# Antibody replacements at a helix-and-loop surface of a DNA-binding protein

The binder covered a largely nonpolar helical patch and an adjoining loop on its target, a DNA-binding protein from Gammaproteobacteria. All structures and binding outcomes described here were predicted by computation, and none came from an assay.

Target sequence: MIKERVITIIKHSGMKNPELEAQTGIGRYTWQNIRNKPERELKTEEIEAVVKLYPHYALWIASGEIAPEIGQTSPEYDEVNSKLDSRAEG

Starting antibody Fv: VH: QVQLQQSGPRLVRPSQTLSLTCAISGDSVSSRFVVWSWIRQSPSRGLEWLGRTYYVLTWIDDYAVSVKSRITVNPDTSRNQFTLQLNSVTPEDTALYYCARLTPIKSRFYAILDYWGQGTLVTVSS VL: QSALTQPASVSGSPGQSITISCTGTSSDIGRHNYVSWYQQHPDKAPKVLLYEVSKRPSGVSSRFSGSKSGNTASLTISGLQAEDQADYHCSSINSNYQPVFGGGTKLTVL

The two are predicted to dock like this:
């Protein structure tokens, strides 16, 4: 679900609502409602704002799929891939 | 059936901007999860990927480091095409330029360049 | 310099098998399976032969097979035919997830 993936990105980022407002131009009270009200559907502009912050997650947000061969990943993929990058395996 | 038709000048002077157009039939430039690419080919460097543009909730662009400061790839939804602009060209930009479609995303196959334009030989010379 | 190293040329006789190598690094070929091969006849655009190291798109002959070991991918063409005379290009992605190509290999069928 798009909303679940957007919330996952926001949680993964560690940004609080005032920082989200500063980065997106969307009010902190709006982000509070998005996080806390399950029935609150995302508006297109809210989805686009997160995609602009994390363009490398755009495909995952839209579809739940990744395509690392074109740089389209997910937070989970990046965490696993970061661990592989940090290993000195030659 | 997808077809990519290229157009643009074949001779460009040094320091000018190289501009090429790739017109799409049988698909849409804004098709979700389809990637539109520019690639060039020269005897000295072989095939060289230059950049891509695609639409996933917003337009996303990505450019090769070697040309990043000089390149723009633009979609044009009204004409169903995408363009290459390469600024400040030198004779080293002389190459056969291809546009191509990359179909990555809902396939059980990883991304491949499945449709290519006919190629445009661009010479950069005085 | 090409990001991936291929021999400049290889040759073989009809009916024989030949192998074209493509050597990269631990950051591209050695890291993942995003390896593709393209065939290019004179005055034509490249055509995909293999992707994901060894997978063939629909319509590509089983005479074309691929493998990799460490930082080196290989394209093998069995039962060589005159029509196989062409340039062959390998491709992978770099650490920025951008396509990189080999310098190309000219195959001559003698």
């Amino acid at each position: 679900m798009i909303k679940e993936r957007v919330i996952t990105i926001i949680k993964h980022s560690g940004m609080k609502n005032p920082e989200l407002e500063a980065q997106t131009g969307i009010g902190r009270y709006t982000w509070q409602n998005i996080r806390n009200k399950p029935e609150r559907e995302l508006k297109t502009e809210e989805i686009e704002a997160v995609v602009k912050l994390y363009p490398h997650y755009a495909l995952w947000i839209a579809s739940g799929e990744i395509a690392p061969e074109i740089g389209q990943t997910s937070p989970e993929y990046d965490e696993v891939n970061s661990k592989l990058d940090s290993r000195a395996e030659g | 059936q997808v077809q990519l038709q290229q157009s643009g000048p074949r001779l460009v002077r040094p320091s000018q901007t190289l501009s090429l157009t790739c017109a799409i039939s049988g698909d849409s430039v804004s098709s979700r999860f389809v990637v539109w690419s520019w690639i060039r080919q020269s005897p000295s460097r072989g095939l060289e990927w230059l950049g891509r543009t695609y639409y996933v909730l917003t337009w996303i662009d990505d450019y090769a480091v070697s040309v990043k400061s000089r390149i723009t790839v633009n979609p044009d939804t009204s004409r169903n095409q995408f363009t290459l602009q390469l600024n400040s060209v030198t004779p080293e930009d002389t190459a056969l330029y291809y546009c191509a479609r990359l179909t990555p995303i809902k396939s059980r196959f990883y991304a491949i360049l499945d449709y290519w334009g006919q190629g445009t030989l661009v010479t950069v010379s005085s | 310099q090409s990001a991936l190293t291929q021999p400049a040329s290889v040759s073989g006789s009809p009916g024989q098998s030949i192998t074209i190598s493509c050597t990269g690094t631990s950051s591209d070929i050695g890291r993942h399976n995003y390896v593709s091969w393209y065939q290019q006849h004179p005055d034509k655009a490249p055509k995909v032969l293999l992707y994901e190291v060894s997978k063939r798109p629909s319509g590509v002959s089983s005479r074309f097979s691929g493998s990799k070991s460490g930082n080196t991918a290989s394209l093998t063409i069995s039962g060589l035919q005159a029509e196989d005379q062409a340039d062959y290009h390998c491709s992978s992605i770099n650490s920025n997830y951008q396509p990189v190509f080999g310098g190309g290999t000219k195959l001559t069928v003698l």

Numbering is sequential along each chain, not by an antibody scheme. Binder residues are marked heavy or light, and unmarked residues belong to the target. Initially, heavy CDR-H2 spanned the helical patch around A58 and the loop at I70, while heavy CDR-H3 and the light chain gathered around E69. Each trial modified the best design so far, termed the reference.

## Heavy V35T/light Y97F

Heavy V35T/light Y97F sharply lowered predicted affinity. In the reference, heavy V35 grazed I70 and light Y97 lay against P68 and G71. The variant could not be placed reliably on the target, and the effects of the two replacements could not be separated.

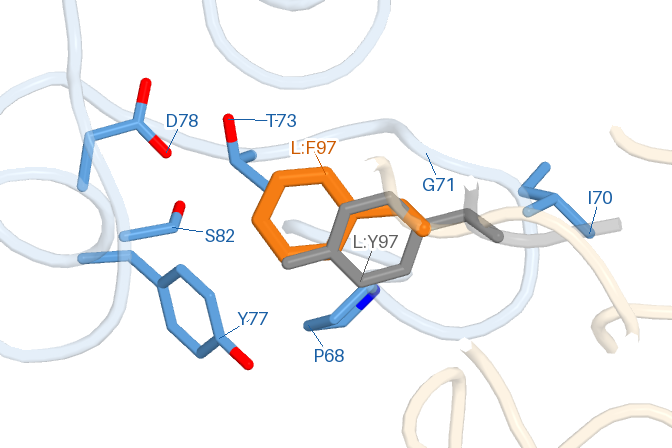
Light Y97F near target P68, G71 and Y77, with the old side chain gray, the new one orange and target residues blue. Here and below, any dashes link polar atoms that lie close in one sampled model; the discussion ignores those that don't recur across predictions.

## Light Y34T

Carrying light Y34T, the binder was predicted to attach far less firmly. The tyrosine had rested against P68 and E69, and no dependable pose emerged without it. Threonine was probably too short to cover this stretch of loop.

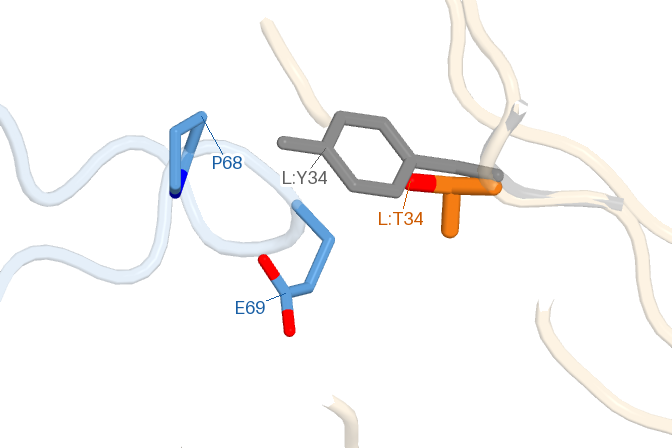
Light Y34T overlaid on the reference pose beside target P68 and E69.

## Heavy P104L

Once heavy P104L was made, the modelled grip tightened. Proline had only brushed E69 and I70, whereas leucine packed against A67 and I70. Its longer nonpolar side chain apparently outweighed a lost contact between heavy I105 and L59. This variant became the reference.

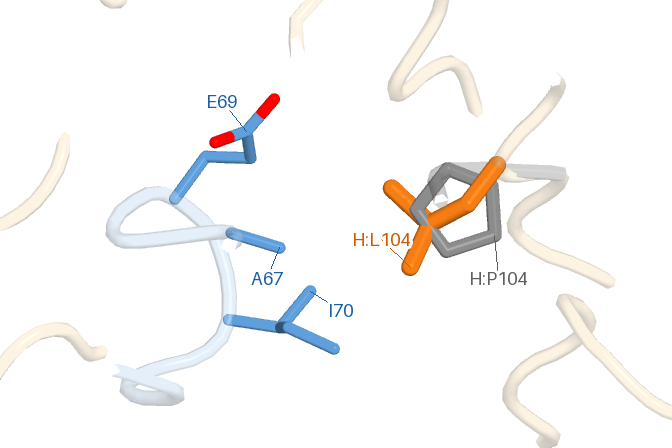
Heavy P104L with target A67, E69 and I70.

## Heavy V56E

The effect of heavy V56E was a steep fall in predicted affinity. Valine had sat against A58 and L59, while the glutamate variant had no trustworthy pose. Burying a charge against these nonpolar residues was probably costly.

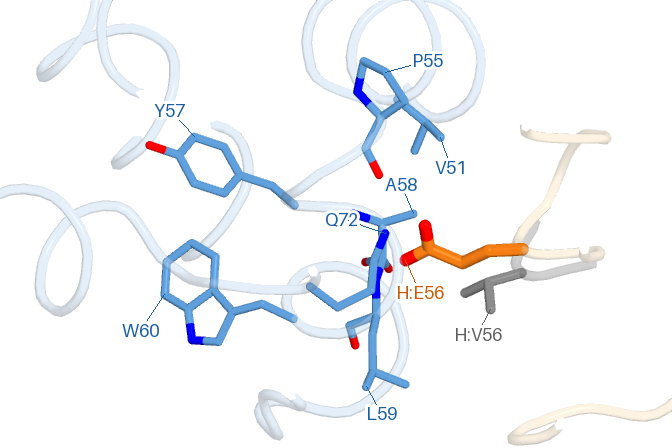
Heavy V56E overlaid on the reference pose near target A58 and L59.

## Heavy R52H/S107G

With heavy R52H/S107G, the binder was expected to attach much less firmly. Heavy R52 had packed against I70 and hydrogen-bonded to its backbone, while heavy S107 scarcely reached E65. The variant's placement was uncertain. Losing arginine seemed the likelier cause, although the trial did not isolate it.

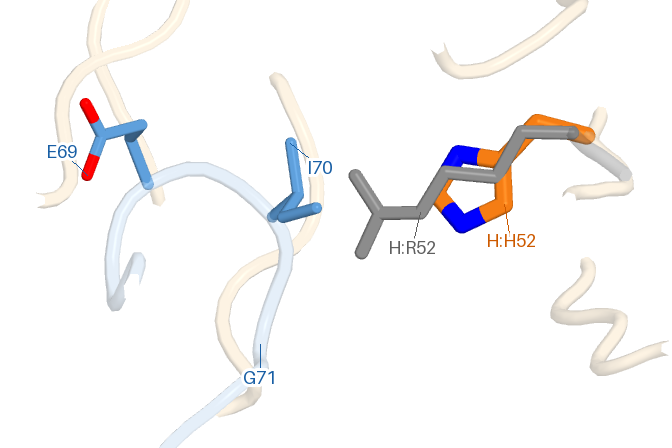
Heavy R52H overlaid on the reference pose beside target E69, I70 and G71.

## Heavy V56F/Y110S

After heavy V56F/Y110S, the predicted grip was about as tight as that of the reference, which was retained. Phenylalanine kept the contact with L59 but exchanged A58 for I70 and Q72, and heavy L57 lost I61. Serine grazed E69, where tyrosine had made no steady contact. Gains and losses may have cancelled.

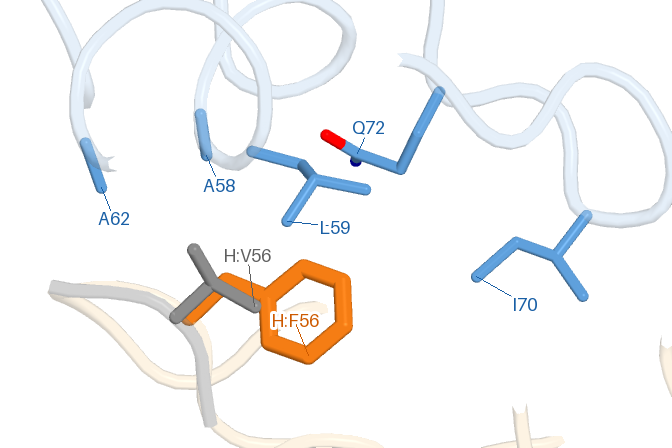
Heavy V56F among target A58, L59, I70 and Q72.

## Heavy Y54F/A111G

Heavy Y54F/A111G greatly reduced computed affinity. Heavy Y54 had contacted I70 and Q72, hydrogen-bonding to the latter, and heavy A111 had leaned on E69. The pair removed a hydroxyl and a methyl group and left no reliable pose, so this trial alone could not assign the loss.

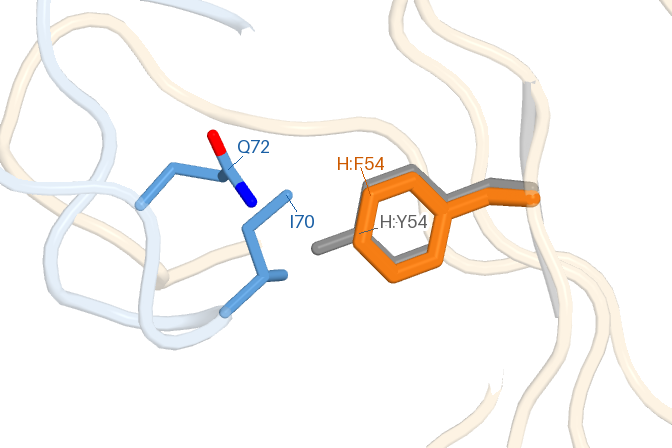
Heavy Y54F overlaid on the reference pose beside target I70 and Q72.

## Heavy Y110G

Carrying heavy Y110G, the binder was predicted to attach more firmly, and it became the reference. Tyrosine had lacked a steady partner and glycine only skimmed E69, so the contacts explained little. Removing bulk or freeing the backbone may have helped CDR-H3 settle against the target loop.

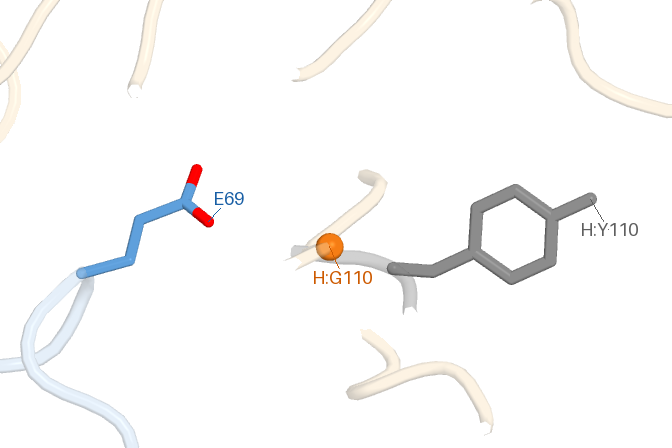
Heavy Y110G beside target E69.

## Light I93Y

Once light I93Y was made, the modelled grip was far looser than that of the reference. Both side chains packed against E69, but heavy L102 lost its contact with I70. The larger ring may have disturbed the fit of CDR-H3.

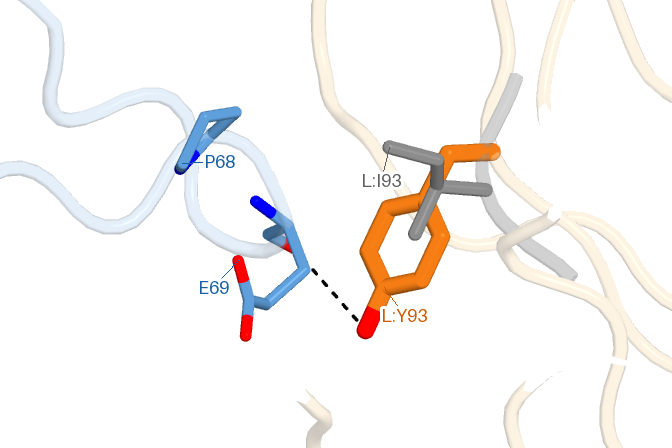
Light I93Y with target P68 and E69.

## Heavy R32K/V56S

Predicted affinity dropped steeply with heavy R32K/V56S. Heavy R32 had made only glancing contact with S63, whereas heavy V56 had covered A58 and L59. No convincing pose was obtained. A small, polar serine plausibly suited that patch poorly, though the lysine could have contributed.

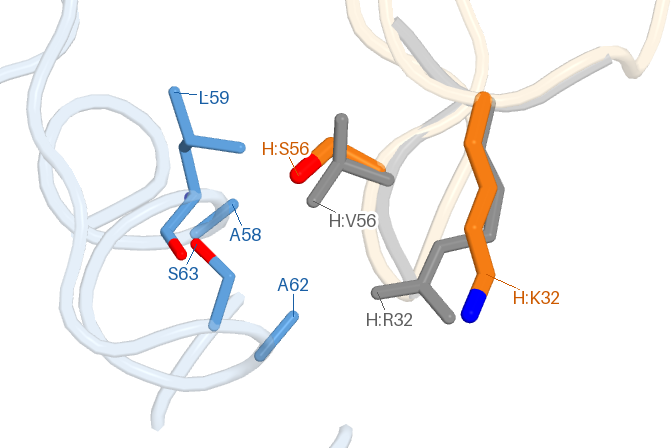
Heavy R32K/V56S overlaid on the reference pose near target A58, L59 and S63.

## Heavy Y54Q/A111R

Bearing heavy Y54Q/A111R, the binder was expected to attach far less firmly. The heavy Y54 ring had lain against I70 and Q72, and heavy A111 had met E69 through packing and a backbone hydrogen bond. The variant could not be positioned with confidence. Ring loss, crowding by arginine or both may have been responsible.

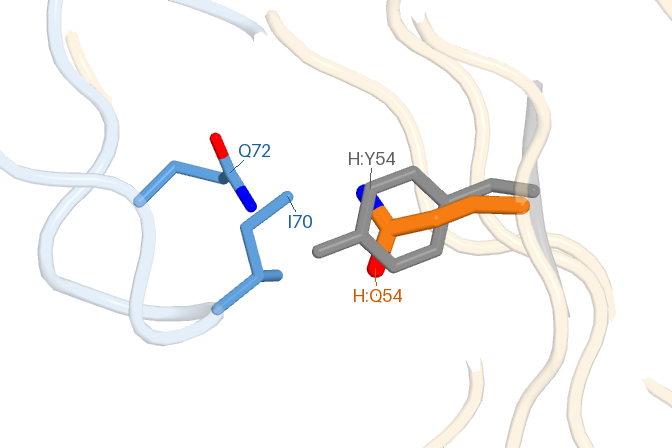
Heavy Y54Q overlaid on the reference pose beside target I70 and Q72.

## Heavy L57I/light Y34F

With heavy L57I/light Y34F in place, the predicted grip was tighter, and both replacements were carried forward. Isoleucine kept contacts with V51, I61 and A62 and added I47 and E48, although heavy F33 lost L59. Light F34 met P68 and E69 as tyrosine had. Broader helical coverage was a plausible explanation, but neither replacement was tested alone.

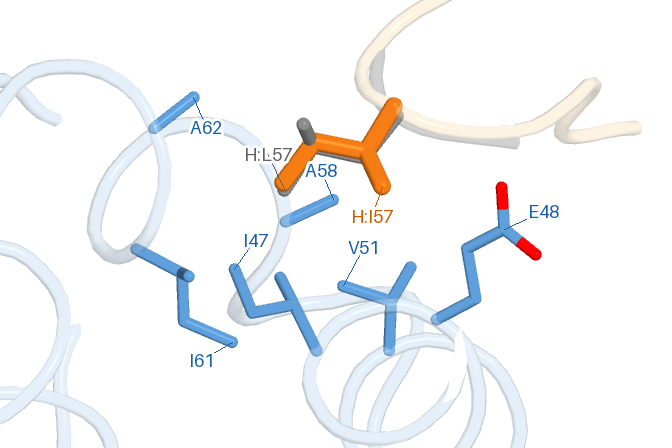
Heavy L57I among target I47, E48, V51, I61 and A62.

## Light R31Q

Light R31Q left predicted affinity essentially unchanged and was not adopted. A salt bridge to D85 gave way to faint contacts with N81 and K83, while light Y97 gained R87 and light I93 lost E69. The salt bridge therefore appeared dispensable.

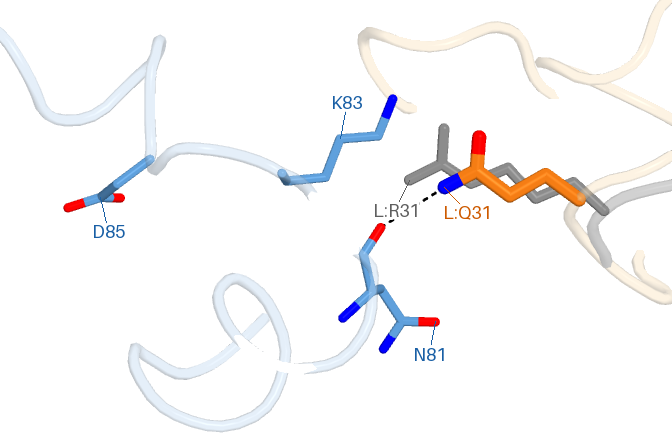
Light R31Q near target N81, K83 and D85.

## Light F34W

Carrying light F34W, the binder was predicted to attach about as firmly, and the reference stood. Tryptophan lay against P68 and E69 just as phenylalanine had, suggesting that the site accepted a larger aromatic ring without rewarding it.

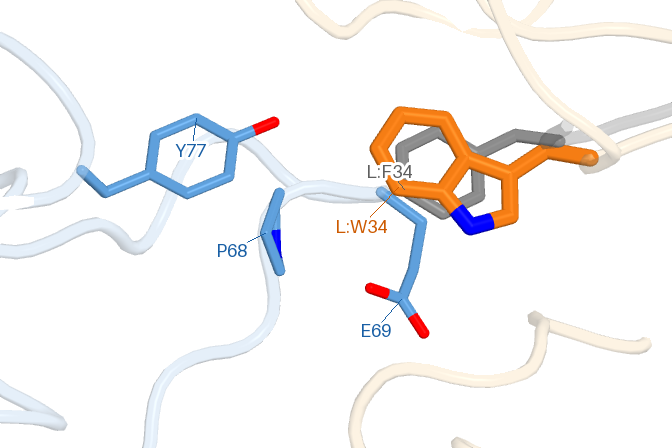
Light F34W with target P68, E69 and Y77.

## Heavy Y54T/I57T

Once heavy Y54T/I57T was introduced, the computed grip became much looser. Heavy Y54 had engaged I70 and Q72, and heavy I57 the helical patch around V51. No credible pose remained. The smaller, polar threonines probably sacrificed packing at one or both sites.

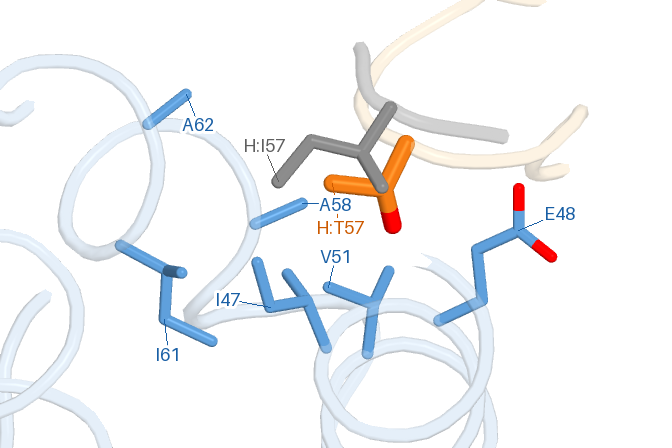
Heavy I57T overlaid on the reference pose among target I47, V51, I61 and A62.

## Heavy Y54F

Heavy Y54F alone had little effect on predicted affinity and was not kept. The ring still met I70 and Q72 without the hydrogen bond, and heavy I60 gained contact with A58. This pointed to heavy A111G, or the combination, as the liability in heavy Y54F/A111G, although the reference had since changed.

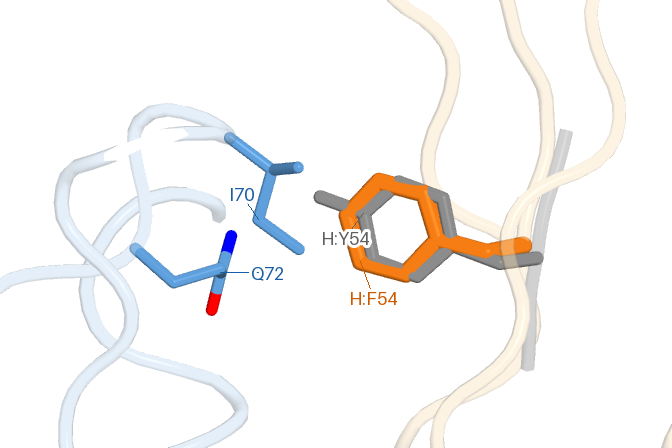
Heavy Y54F with target I70 and Q72.

## Heavy R52L

With heavy R52L, the binder was predicted to attach far less firmly. Arginine had both lain against I70 and hydrogen-bonded to its backbone, and the variant yielded no reliable pose. Leucine presumably lacked the reach and the side-chain donor needed there.

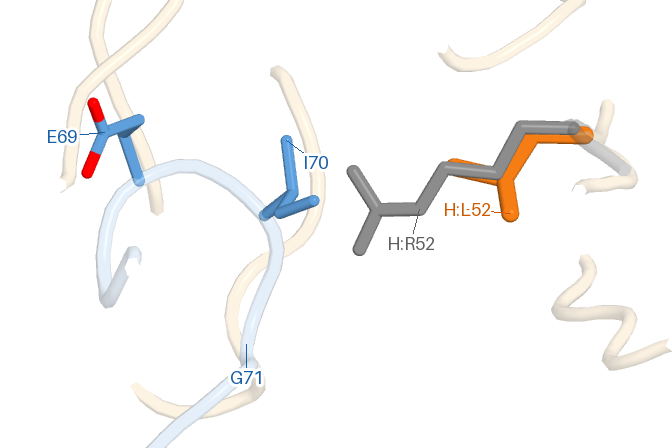
Heavy R52L overlaid on the reference pose beside target E69, I70 and G71.

## Heavy L57I/P104L/Y110G with light Y34F

The best design combined heavy L57I/P104L/Y110G with light Y34F. It was predicted to bind far better than the start, through a confidently modelled interface.

Final sequence: VH: QVQLQQSGPRLVRPSQTLSLTCAISGDSVSSRFVVWSWIRQSPSRGLEWLGRTYYVITWIDDYAVSVKSRITVNPDTSRNQFTLQLNSVTPEDTALYYCARLTLIKSRFGAILDYWGQGTLVTVSS VL: QSALTQPASVSGSPGQSITISCTGTSSDIGRHNFVSWYQQHPDKAPKVLLYEVSKRPSGVSSRFSGSKSGNTASLTISGLQAEDQADYHCSSINSNYQPVFGGGTKLTVL

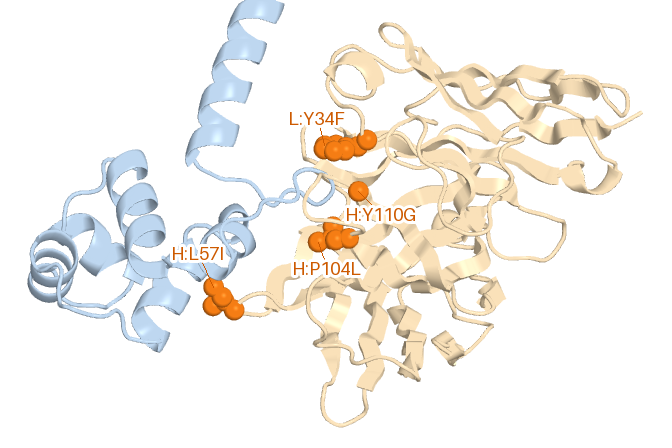
The final complex, with the target pale blue, the binder pale orange and side chains that differ from the start shown as orange spheres.

On the target's helical patch, the predictions favored nonpolar side chains: valine at heavy 56 against A58 and L59, and isoleucine at heavy 57 across I47, V51, I61 and A62. Around I70, they favored arginine at heavy 52 to bond with the backbone, an aromatic ring at heavy 54 and leucine at heavy 104, supported by heavy V35 and L102.

At P68 and E69, the preferred arrangement had an aromatic ring at light 34, isoleucine at light 93 and small residues at heavy 110 and 111. In the final model, the heavy G110 backbone hydrogen-bonded to E69, and light Y97 covered P68, G71 and Y77. The heavy Y54 hydroxyl and the light R31 salt bridge appeared optional. The predictions argued against charge or small polar residues on the helical patch, replacing heavy R52, enlarging light I93 and removing the rings that covered the loop.